Side-chain recognition between a nanobody and a helix-turn-helix protein

A helical glutamate, flanked by tyrosines and leucines and hydrogen-bonded to the backbone of a nanobody loop, marks this binding site. The target is a sigma factor-like helix-turn-helix DNA-binding protein from Eubacteriales. All structures and binding effects described here are inferred by computation, not measured.

Target sequence: MENKITYTEKHVFNTFKYLPSIREQVFYTSNFSLIDTLIDMEILLEKSKLTPYQYEIFLLYYIEGYTLQEIANMYGHYNHNTPRDTIKRIKKKISKVLDSWGDV

Starting nanobody sequence: EVQLLESGGGEVQPGGSLRLSCAASGFTFSDYRMSWYRQAPGKQREWVSIIYIYGLAQYAESVKGRFTISRDNAKNTLYLQMSSLRAEDTAVYYCARARLFAARPREEGSMDYWGQGTLVTVKP

Computed backbone of the complex, before any changes:
């Protein structure tokens, strides 16, 4: 089967928050639909070309579930790139790649 | 295959220093959060430190200010610089890789590969 799931922006960012649960579910159930979703999210992240810092913030916010304030506190008093602004840049990069998936 | 190989353990006097290394192969090292754990004789294995992709580091309270975790992504190597060593730091030290999207990366169950360990002995 070669059909790809069509992803909306809202669905993609909600899916990132559930990635840890999806990976556990795939591990225990071998659900092929979930495997395809994991692969698509990993490809999307790879093609988005996040910087190492952006990827670190992505992991803290979406995967580990920290609040923006908690993340800010982890970096002490250095504050030129706020976690909020970094998340905005991450979303923009991911959305740009996602838009290109919708254009044949 | 994923391989993690620790080195640098040995005997040291109290107050001394050691630097542990963990050589990684078989995966894209720069994509993974990496951790050190330790297990003293007769005790449960405990988390020591974690380093993130960009270099954010976190430490167990018992080692803060004495241990420094670092990584060299060009050499695929994780380090633990230990200083002001105490008798209670005597343990086998393990290098571990957190699963790519682990939600709780400081929990032992979030580690998918482990090294064989290196022994650090701090003399009484």
């Amino acid at each position: 089967m070669e059909n790809k799931i069509t992803y909306t922006e809202k669905h993609v960012f909600n899916t990132f928050k559930y990635l840890p649960s999806i990976r556990e579910q795939v591990f225990y159930t071998s659900n092929f639909s979930l495997i395809d979703t994991l692969i698509d999210m990993e490809i999307l992240l790879e093609k988005s070309k996040l910087t190492p810092y952006q990827y670190e913030i992505f992991l803290l916010y979406y995967i580990e579930g920290y609040t923006l304030q908690e993340i800010a506190n982890m970096y002490g008093h250095y504050n030129h790139n706020t976690p909020r602004d970094t998340i905005k840049r991450i979303k923009k990069k991911i959305s740009k790649v996602l838009d290109s998936w919708g254009d044949v | 295959e994923v391989q993690l190989l620790e080195s640098g353990g040995g005997e040291v006097q109290p107050g001394g220093s050691l630097r542990l290394s963990c050589a990684a192969s078989g995966f894209t090292f720069s994509d993974y959060r990496m951790s050190w754990y330790r297990q003293a004789p007769g005790k449960q294995r405990e988390w020591v430190s974690i380093i993130y992709i960009y270099g954010l580091a976190q430490y167990a309270e018992s080692v803060k200010g004495r241990f420094t975790i670092s990584r060299d992504n060009a050499k695929n190597t994780l380090y633990l610089q230990m200083s002001s060593l105490r008798a209670e730091d005597t343990a086998v030290y393990y290098c571990a890789r957190a699963r790519l999207f682990a939600a709780r990366p400081r929990e032992e169950g979030s580690m998918d590969y482990w090294g064989q360990g290196t022994l650090v002995t701090v003399k009484p």

Numbering runs sequentially along each chain rather than by an antibody scheme. The binder's CDR2 loop meets that glutamate, target Glu56, while CDR1 and CDR3 reach neighboring helical surfaces. Each step makes one substitution in the binder and is compared with the baseline, the best design so far.

With leucine 56 to aspartate in place in CDR2, the binder is predicted to underperform the baseline by a wide margin. The leucine rests against target Leu60, Met74 and Tyr75, whereas the variant cannot be placed reliably. A charge probably suits this hydrophobic patch poorly.

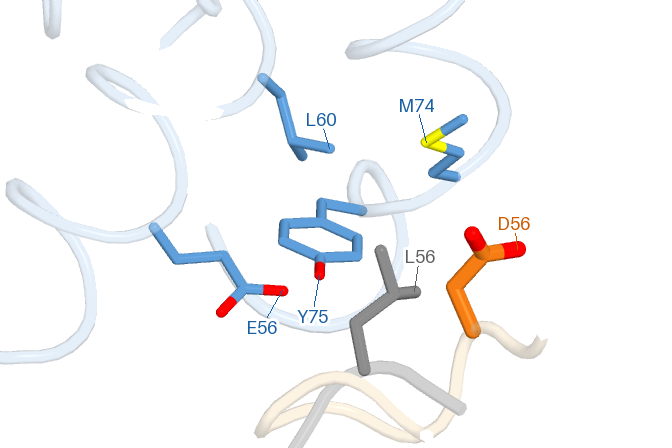
Leucine 56 to aspartate, with the old side chain gray, the new one orange, and target Glu56, Leu60, Met74 and Tyr75 blue. These views use one predicted model apiece and draw its polar contacts as dashes; the description keeps to bonds found in a majority of the models.

In the tyrosine 54 to serine variant, predicted recognition is poorer than in the baseline. This CDR2 tyrosine covers target Pro52, Tyr53 and Glu56. Serine trades that packing for hydrogen bonds to target Glu56 and Tyr75, and the binder shifts, its Arg33 switching salt-bridge partners from target Glu64 to Glu56. The new bonds apparently cannot replace the ring.

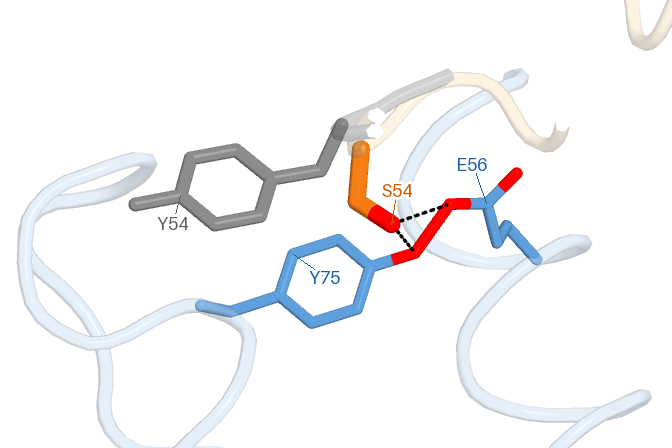
Tyrosine 54 to serine near target Glu56 and Tyr75, with the old binder overlaid on the new pose.

Changing proline 105 to arginine greatly weakens predicted binding. The CDR3 proline lies against target Glu64, and although arginine could in principle pair with that carboxylate, no dependable arrangement emerges. The loop may need proline's compact, rigid shape.

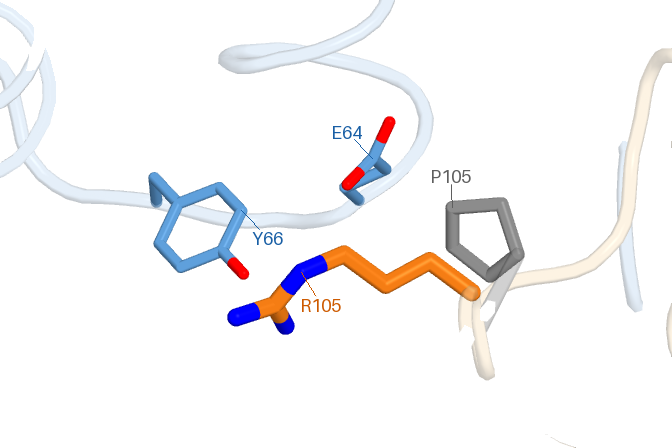
Proline 105 to arginine, overlaid on the earlier pose, with target Glu64 and Tyr66.

Following substitution of isoleucine 53 to proline, the complex shows much improved computed binding and becomes the baseline. Proline gives up a backbone hydrogen bond to target Glu56 but keeps contact with target Tyr55 and adds Leu59. The backbone of binder Asp31 also bonds to target Tyr55. Closer packing and a stiffer CDR2 plausibly outweigh the lost bond.

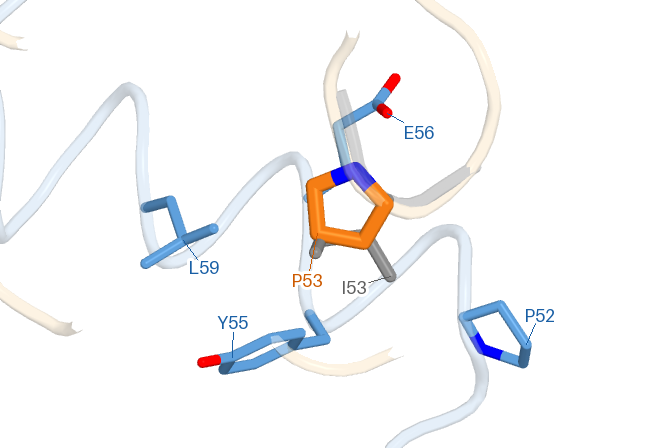
Isoleucine 53 to proline, with target Pro52, Tyr55, Glu56 and Leu59.

For the binder carrying tyrosine 54 to arginine, modelled association is about on par with the baseline. Arginine stops packing against target Glu56 but retains the backbone bond to it and still covers target Pro52 and Tyr53. Its long chain and flat tip may stand in for the ring. Tyrosine stays.

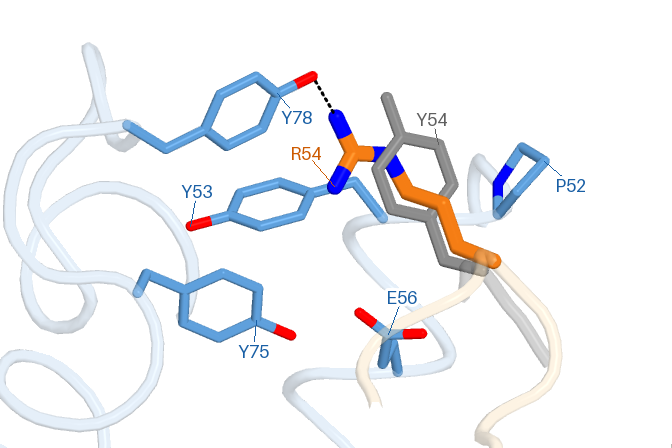
Tyrosine 54 to arginine, with target Pro52, Tyr53, Glu56, Tyr75 and Tyr78.

For the leucine 56 to alanine variant, the interface is predicted to bind far worse. No reliable binding mode is found. Alanine adds no charge, so its methyl group is probably just too small to span target Leu60, Met74 and Tyr75.

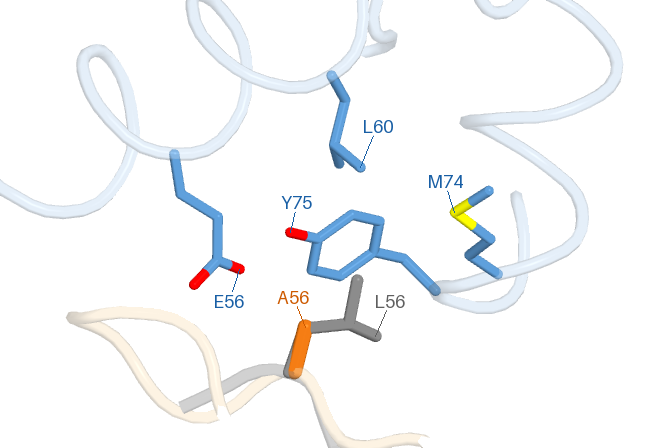
Leucine 56 to alanine, overlaid on the earlier pose, with target Glu56, Leu60, Met74 and Tyr75.

With tyrosine 54 to histidine in place, the binder is expected to roughly match the baseline, which is kept. The imidazole touches the same target residues, Pro52, Tyr53 and Glu56, and the backbone bond persists. A smaller aromatic ring seems sufficient.

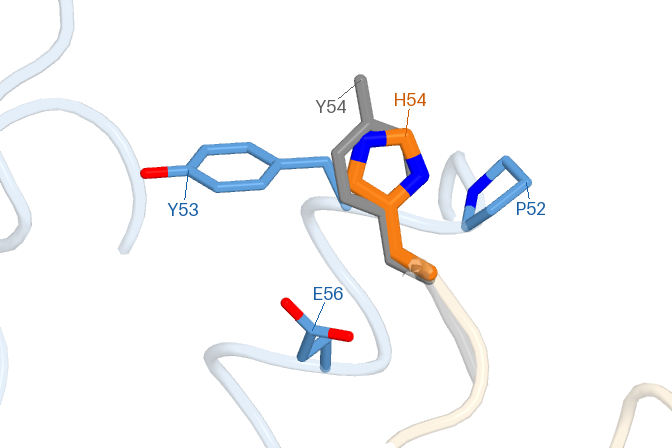
Tyrosine 54 to histidine, with target Pro52, Tyr53 and Glu56.

In the leucine 56 to phenylalanine variant, computed recognition falls below the baseline. The ring still meets target Met74 and Tyr75 but leans on Glu56 instead of Leu60. This patch appears to select for shape as well as hydrophobicity.

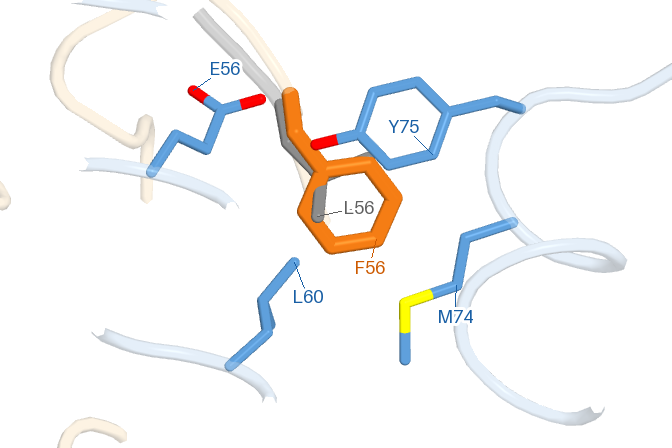
Leucine 56 to phenylalanine, with target Glu56, Leu60, Met74 and Tyr75.

Changing tyrosine 54 to leucine sharply weakens modelled binding. Leucine reaches target Pro52 and Tyr53 and keeps its own backbone bond to Glu56, but binder Gly55 and Leu56 lose theirs. Packing against the glutamate also goes, though the arginine variant tolerates that loss, so the disturbed backbone bonding is the likelier cause.

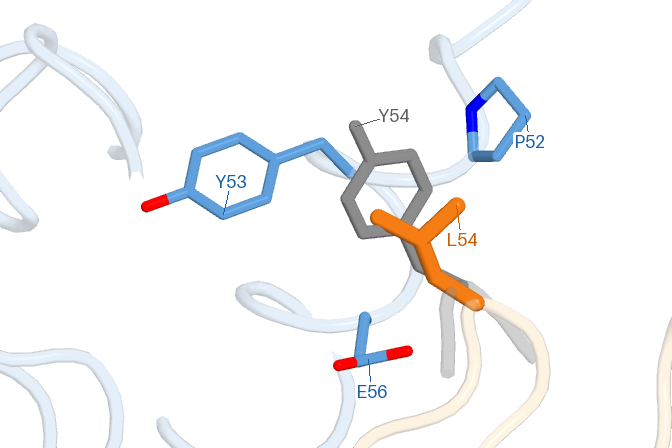
Tyrosine 54 to leucine, with target Pro52, Tyr53 and Glu56.

Following substitution of tyrosine 52 to arginine in CDR2, predicted binding is essentially unchanged, and the baseline stands. Both side chains lie along target Glu56 and Leu60. A salt bridge to target Glu64 replaces the tyrosine's hydrogen bond and packing there, apparently an even exchange.

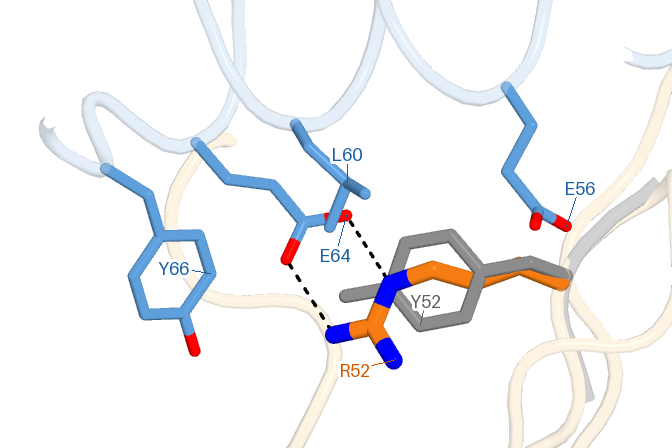
Tyrosine 52 to arginine, with target Glu56, Leu60, Glu64 and Tyr66.

For the binder carrying aspartate 31 to serine, computed association is favored over the baseline, and the substitution is kept. This CDR1 position now nestles against target Tyr55 instead of bonding to it through the backbone. Binder Pro53 gains contact with target Pro52 and Glu56, although binder Leu56 leaves target Tyr75 and binder Arg99 approaches the like charge of target Arg23. Snugger seating around the binder's proline may explain the net gain.

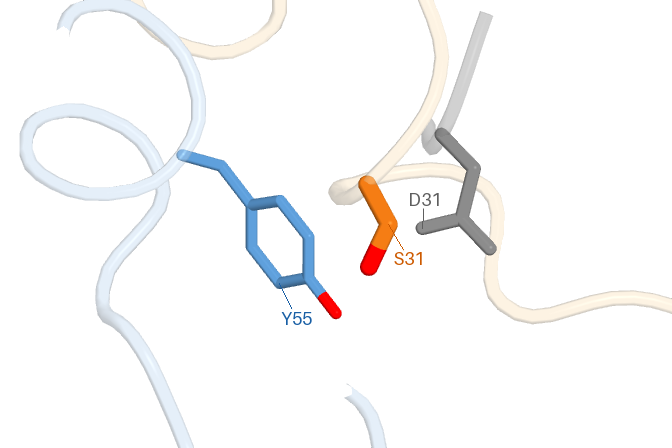
Aspartate 31 to serine, with target Tyr55.

For the tyrosine 54 to threonine variant, the interface is expected to bind worse. Threonine keeps the tyrosine's partners and adds a hydrogen bond to target Glu56. The cost seems to lie nearby: binder Ser31 parts from target Tyr55, binder Pro53 from target Pro52, and binder Gly55 loses its backbone bond to the glutamate.

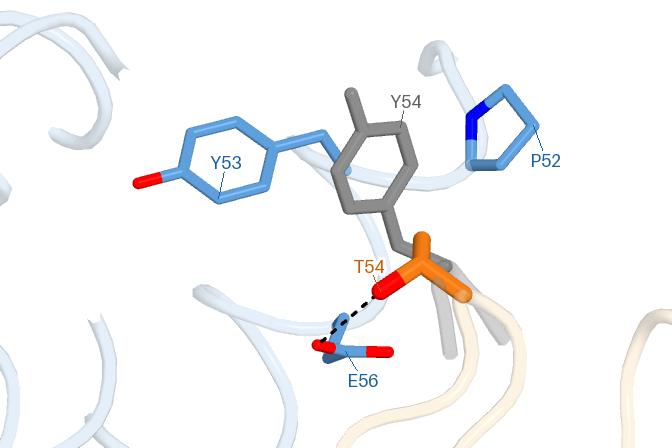
Tyrosine 54 to threonine, with target Pro52, Tyr53 and Glu56.

With arginine 33 to lysine in place in CDR1, the binder is predicted to underperform the baseline. The salt bridge to target Glu64 survives, but contact with target Leu59 does not. Binder Ser31, Pro53 and Leu56 also return to the contact pattern seen before serine was adopted. Charge alone appears insufficient here.

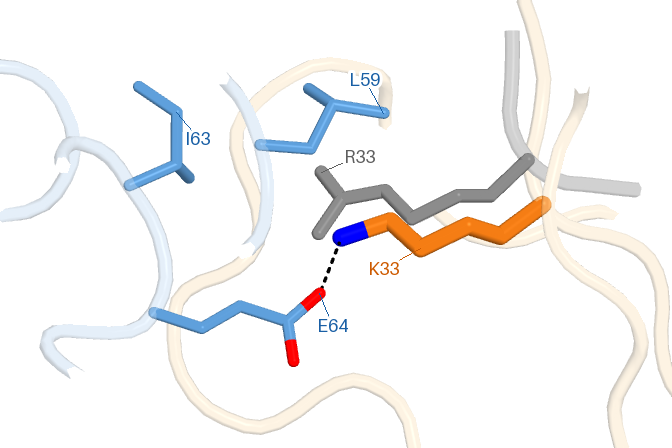
Arginine 33 to lysine, with target Leu59, Ile63 and Glu64.

In the arginine 99 to alanine variant, predicted recognition improves, giving a new baseline. The CDR3 arginine sits close to target Arg23, which alanine only grazes, and binder Arg104 now forms a salt bridge with target Glu24. Relief of charge repulsion is a likely explanation.

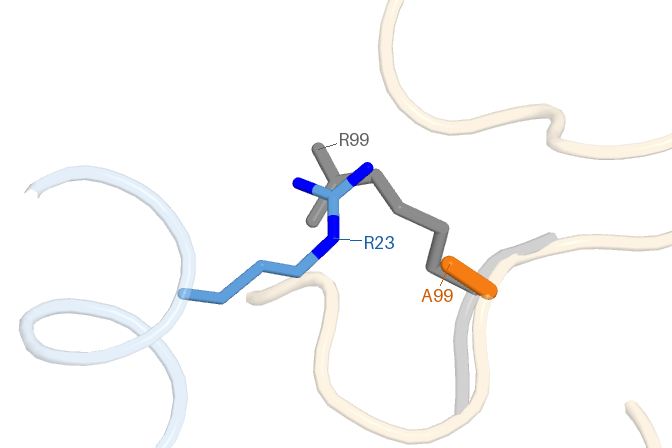
Arginine 99 to alanine, with target Arg23.

Changing arginine 104 to lysine leaves computed binding about the same, and arginine is retained. Lysine loses the bridge to target Glu24 and finds no lasting partner. That bridge therefore seems to add little, which supports relieved repulsion as the source of the preceding gain.

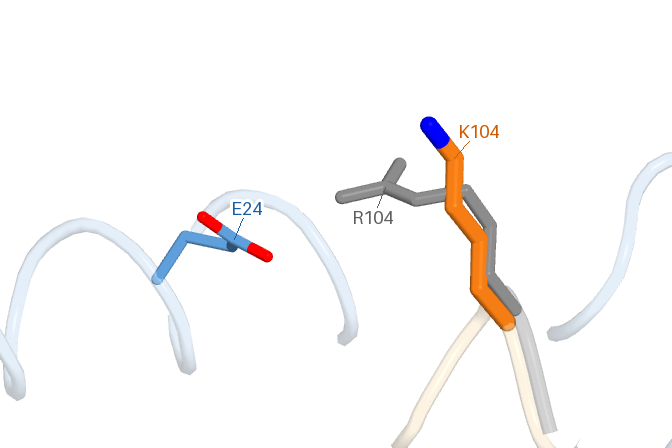
Arginine 104 to lysine, with target Glu24.

Following substitution of proline 53 to tryptophan, the complex shows severely impaired predicted binding. Proline fits among target Pro52, Tyr55, Glu56 and Leu59, whereas the variant adopts no convincing position. The indole is probably too bulky, and the loop also loses proline's restraint.

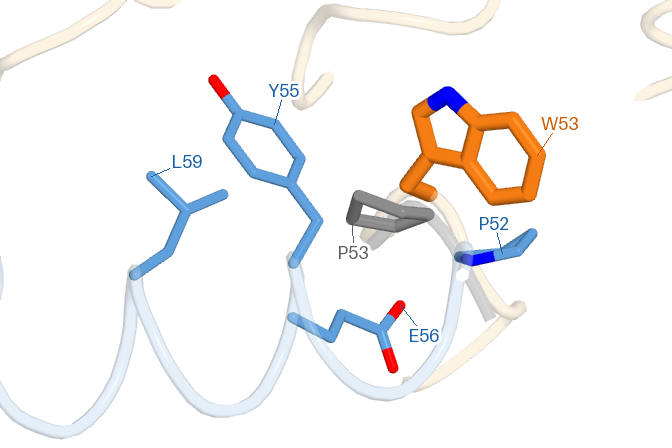
Proline 53 to tryptophan, with target Pro52, Tyr55, Glu56 and Leu59.

For the binder carrying arginine 33 to threonine, modelled association is strongly disfavored relative to the baseline. Threonine scarcely reaches target Leu59 and makes no salt bridge with target Glu64, while neighboring contacts rearrange as they do with lysine. Losing the charge as well as the packing plausibly explains the larger penalty.

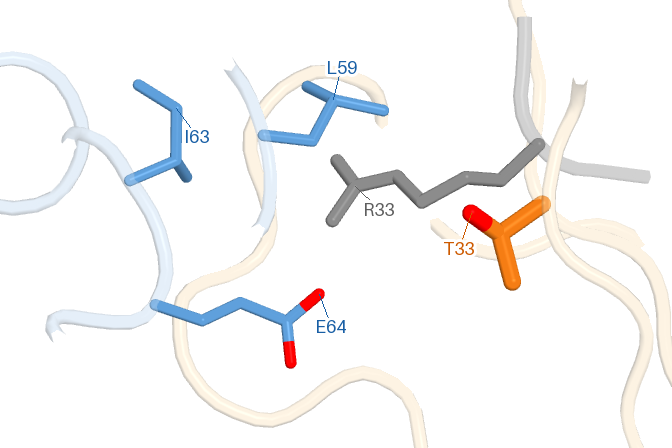
Arginine 33 to threonine, with target Leu59, Ile63 and Glu64.

For the serine 30 to arginine variant, the interface is predicted to bind much as before, so serine stays. Arginine turns a glancing CDR1 contact with target Pro52 into fuller packing, and the contacts do not explain why no benefit follows.

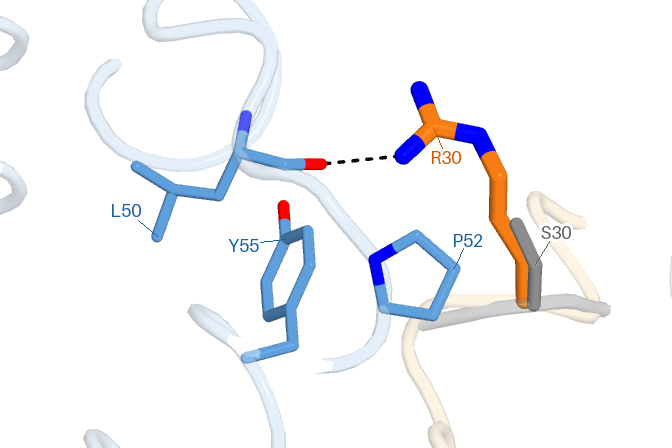
Serine 30 to arginine, with target Leu50, Pro52 and Tyr55.

The best design in the series combines isoleucine 53 to proline, aspartate 31 to serine and arginine 99 to alanine. Its interface is confidently modelled, and it is predicted to bind far better than the starting nanobody.

Final sequence: EVQLLESGGGEVQPGGSLRLSCAASGFTFSSYRMSWYRQAPGKQREWVSIIYPYGLAQYAESVKGRFTISRDNAKNTLYLQMSSLRAEDTAVYYCARAALFAARPREEGSMDYWGQGTLVTVKP

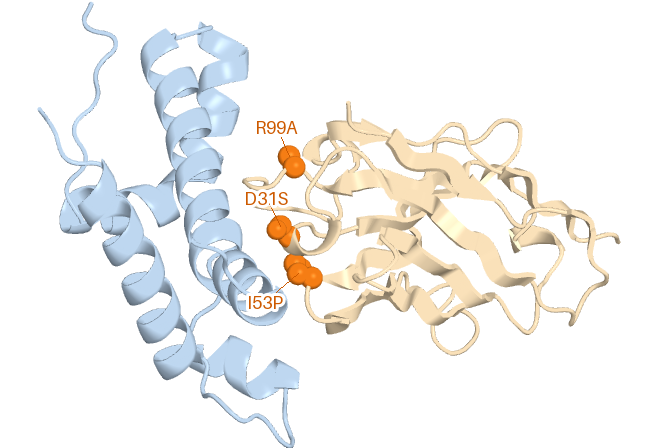
The final complex, with the target pale blue, the binder pale orange and side chains that differ from the start as orange spheres.

The predictions favor a binder whose CDR2 backbone, at positions 54 to 56, hydrogen-bonds to target Glu56 while its side chains cover the surrounding surface. Among the residues tried, that means proline at binder position 53, leucine at 56, and a side chain with a flat group at 54, whether tyrosine, histidine or arginine. Target Glu64 is best served by binder Arg33, which also reaches target Leu59, together with binder Pro105 and either tyrosine or arginine at 52. Serine is preferred to aspartate at binder position 31, and alanine to arginine at 99. Binder Phe101 sits among target Leu19, Leu38, Met41, Glu42, Leu45 and Ile63 and looks like a hydrophobic anchor, although no step tests it.

In the binder, the predictions disfavor aspartate, alanine or phenylalanine at 56, a bulky ring at 53, serine, threonine or leucine at 54, shorter side chains at 33, arginine at 105, and positive charge beside target Arg23. An added hydrogen bond is unlikely to help when it comes at the expense of the surrounding fit.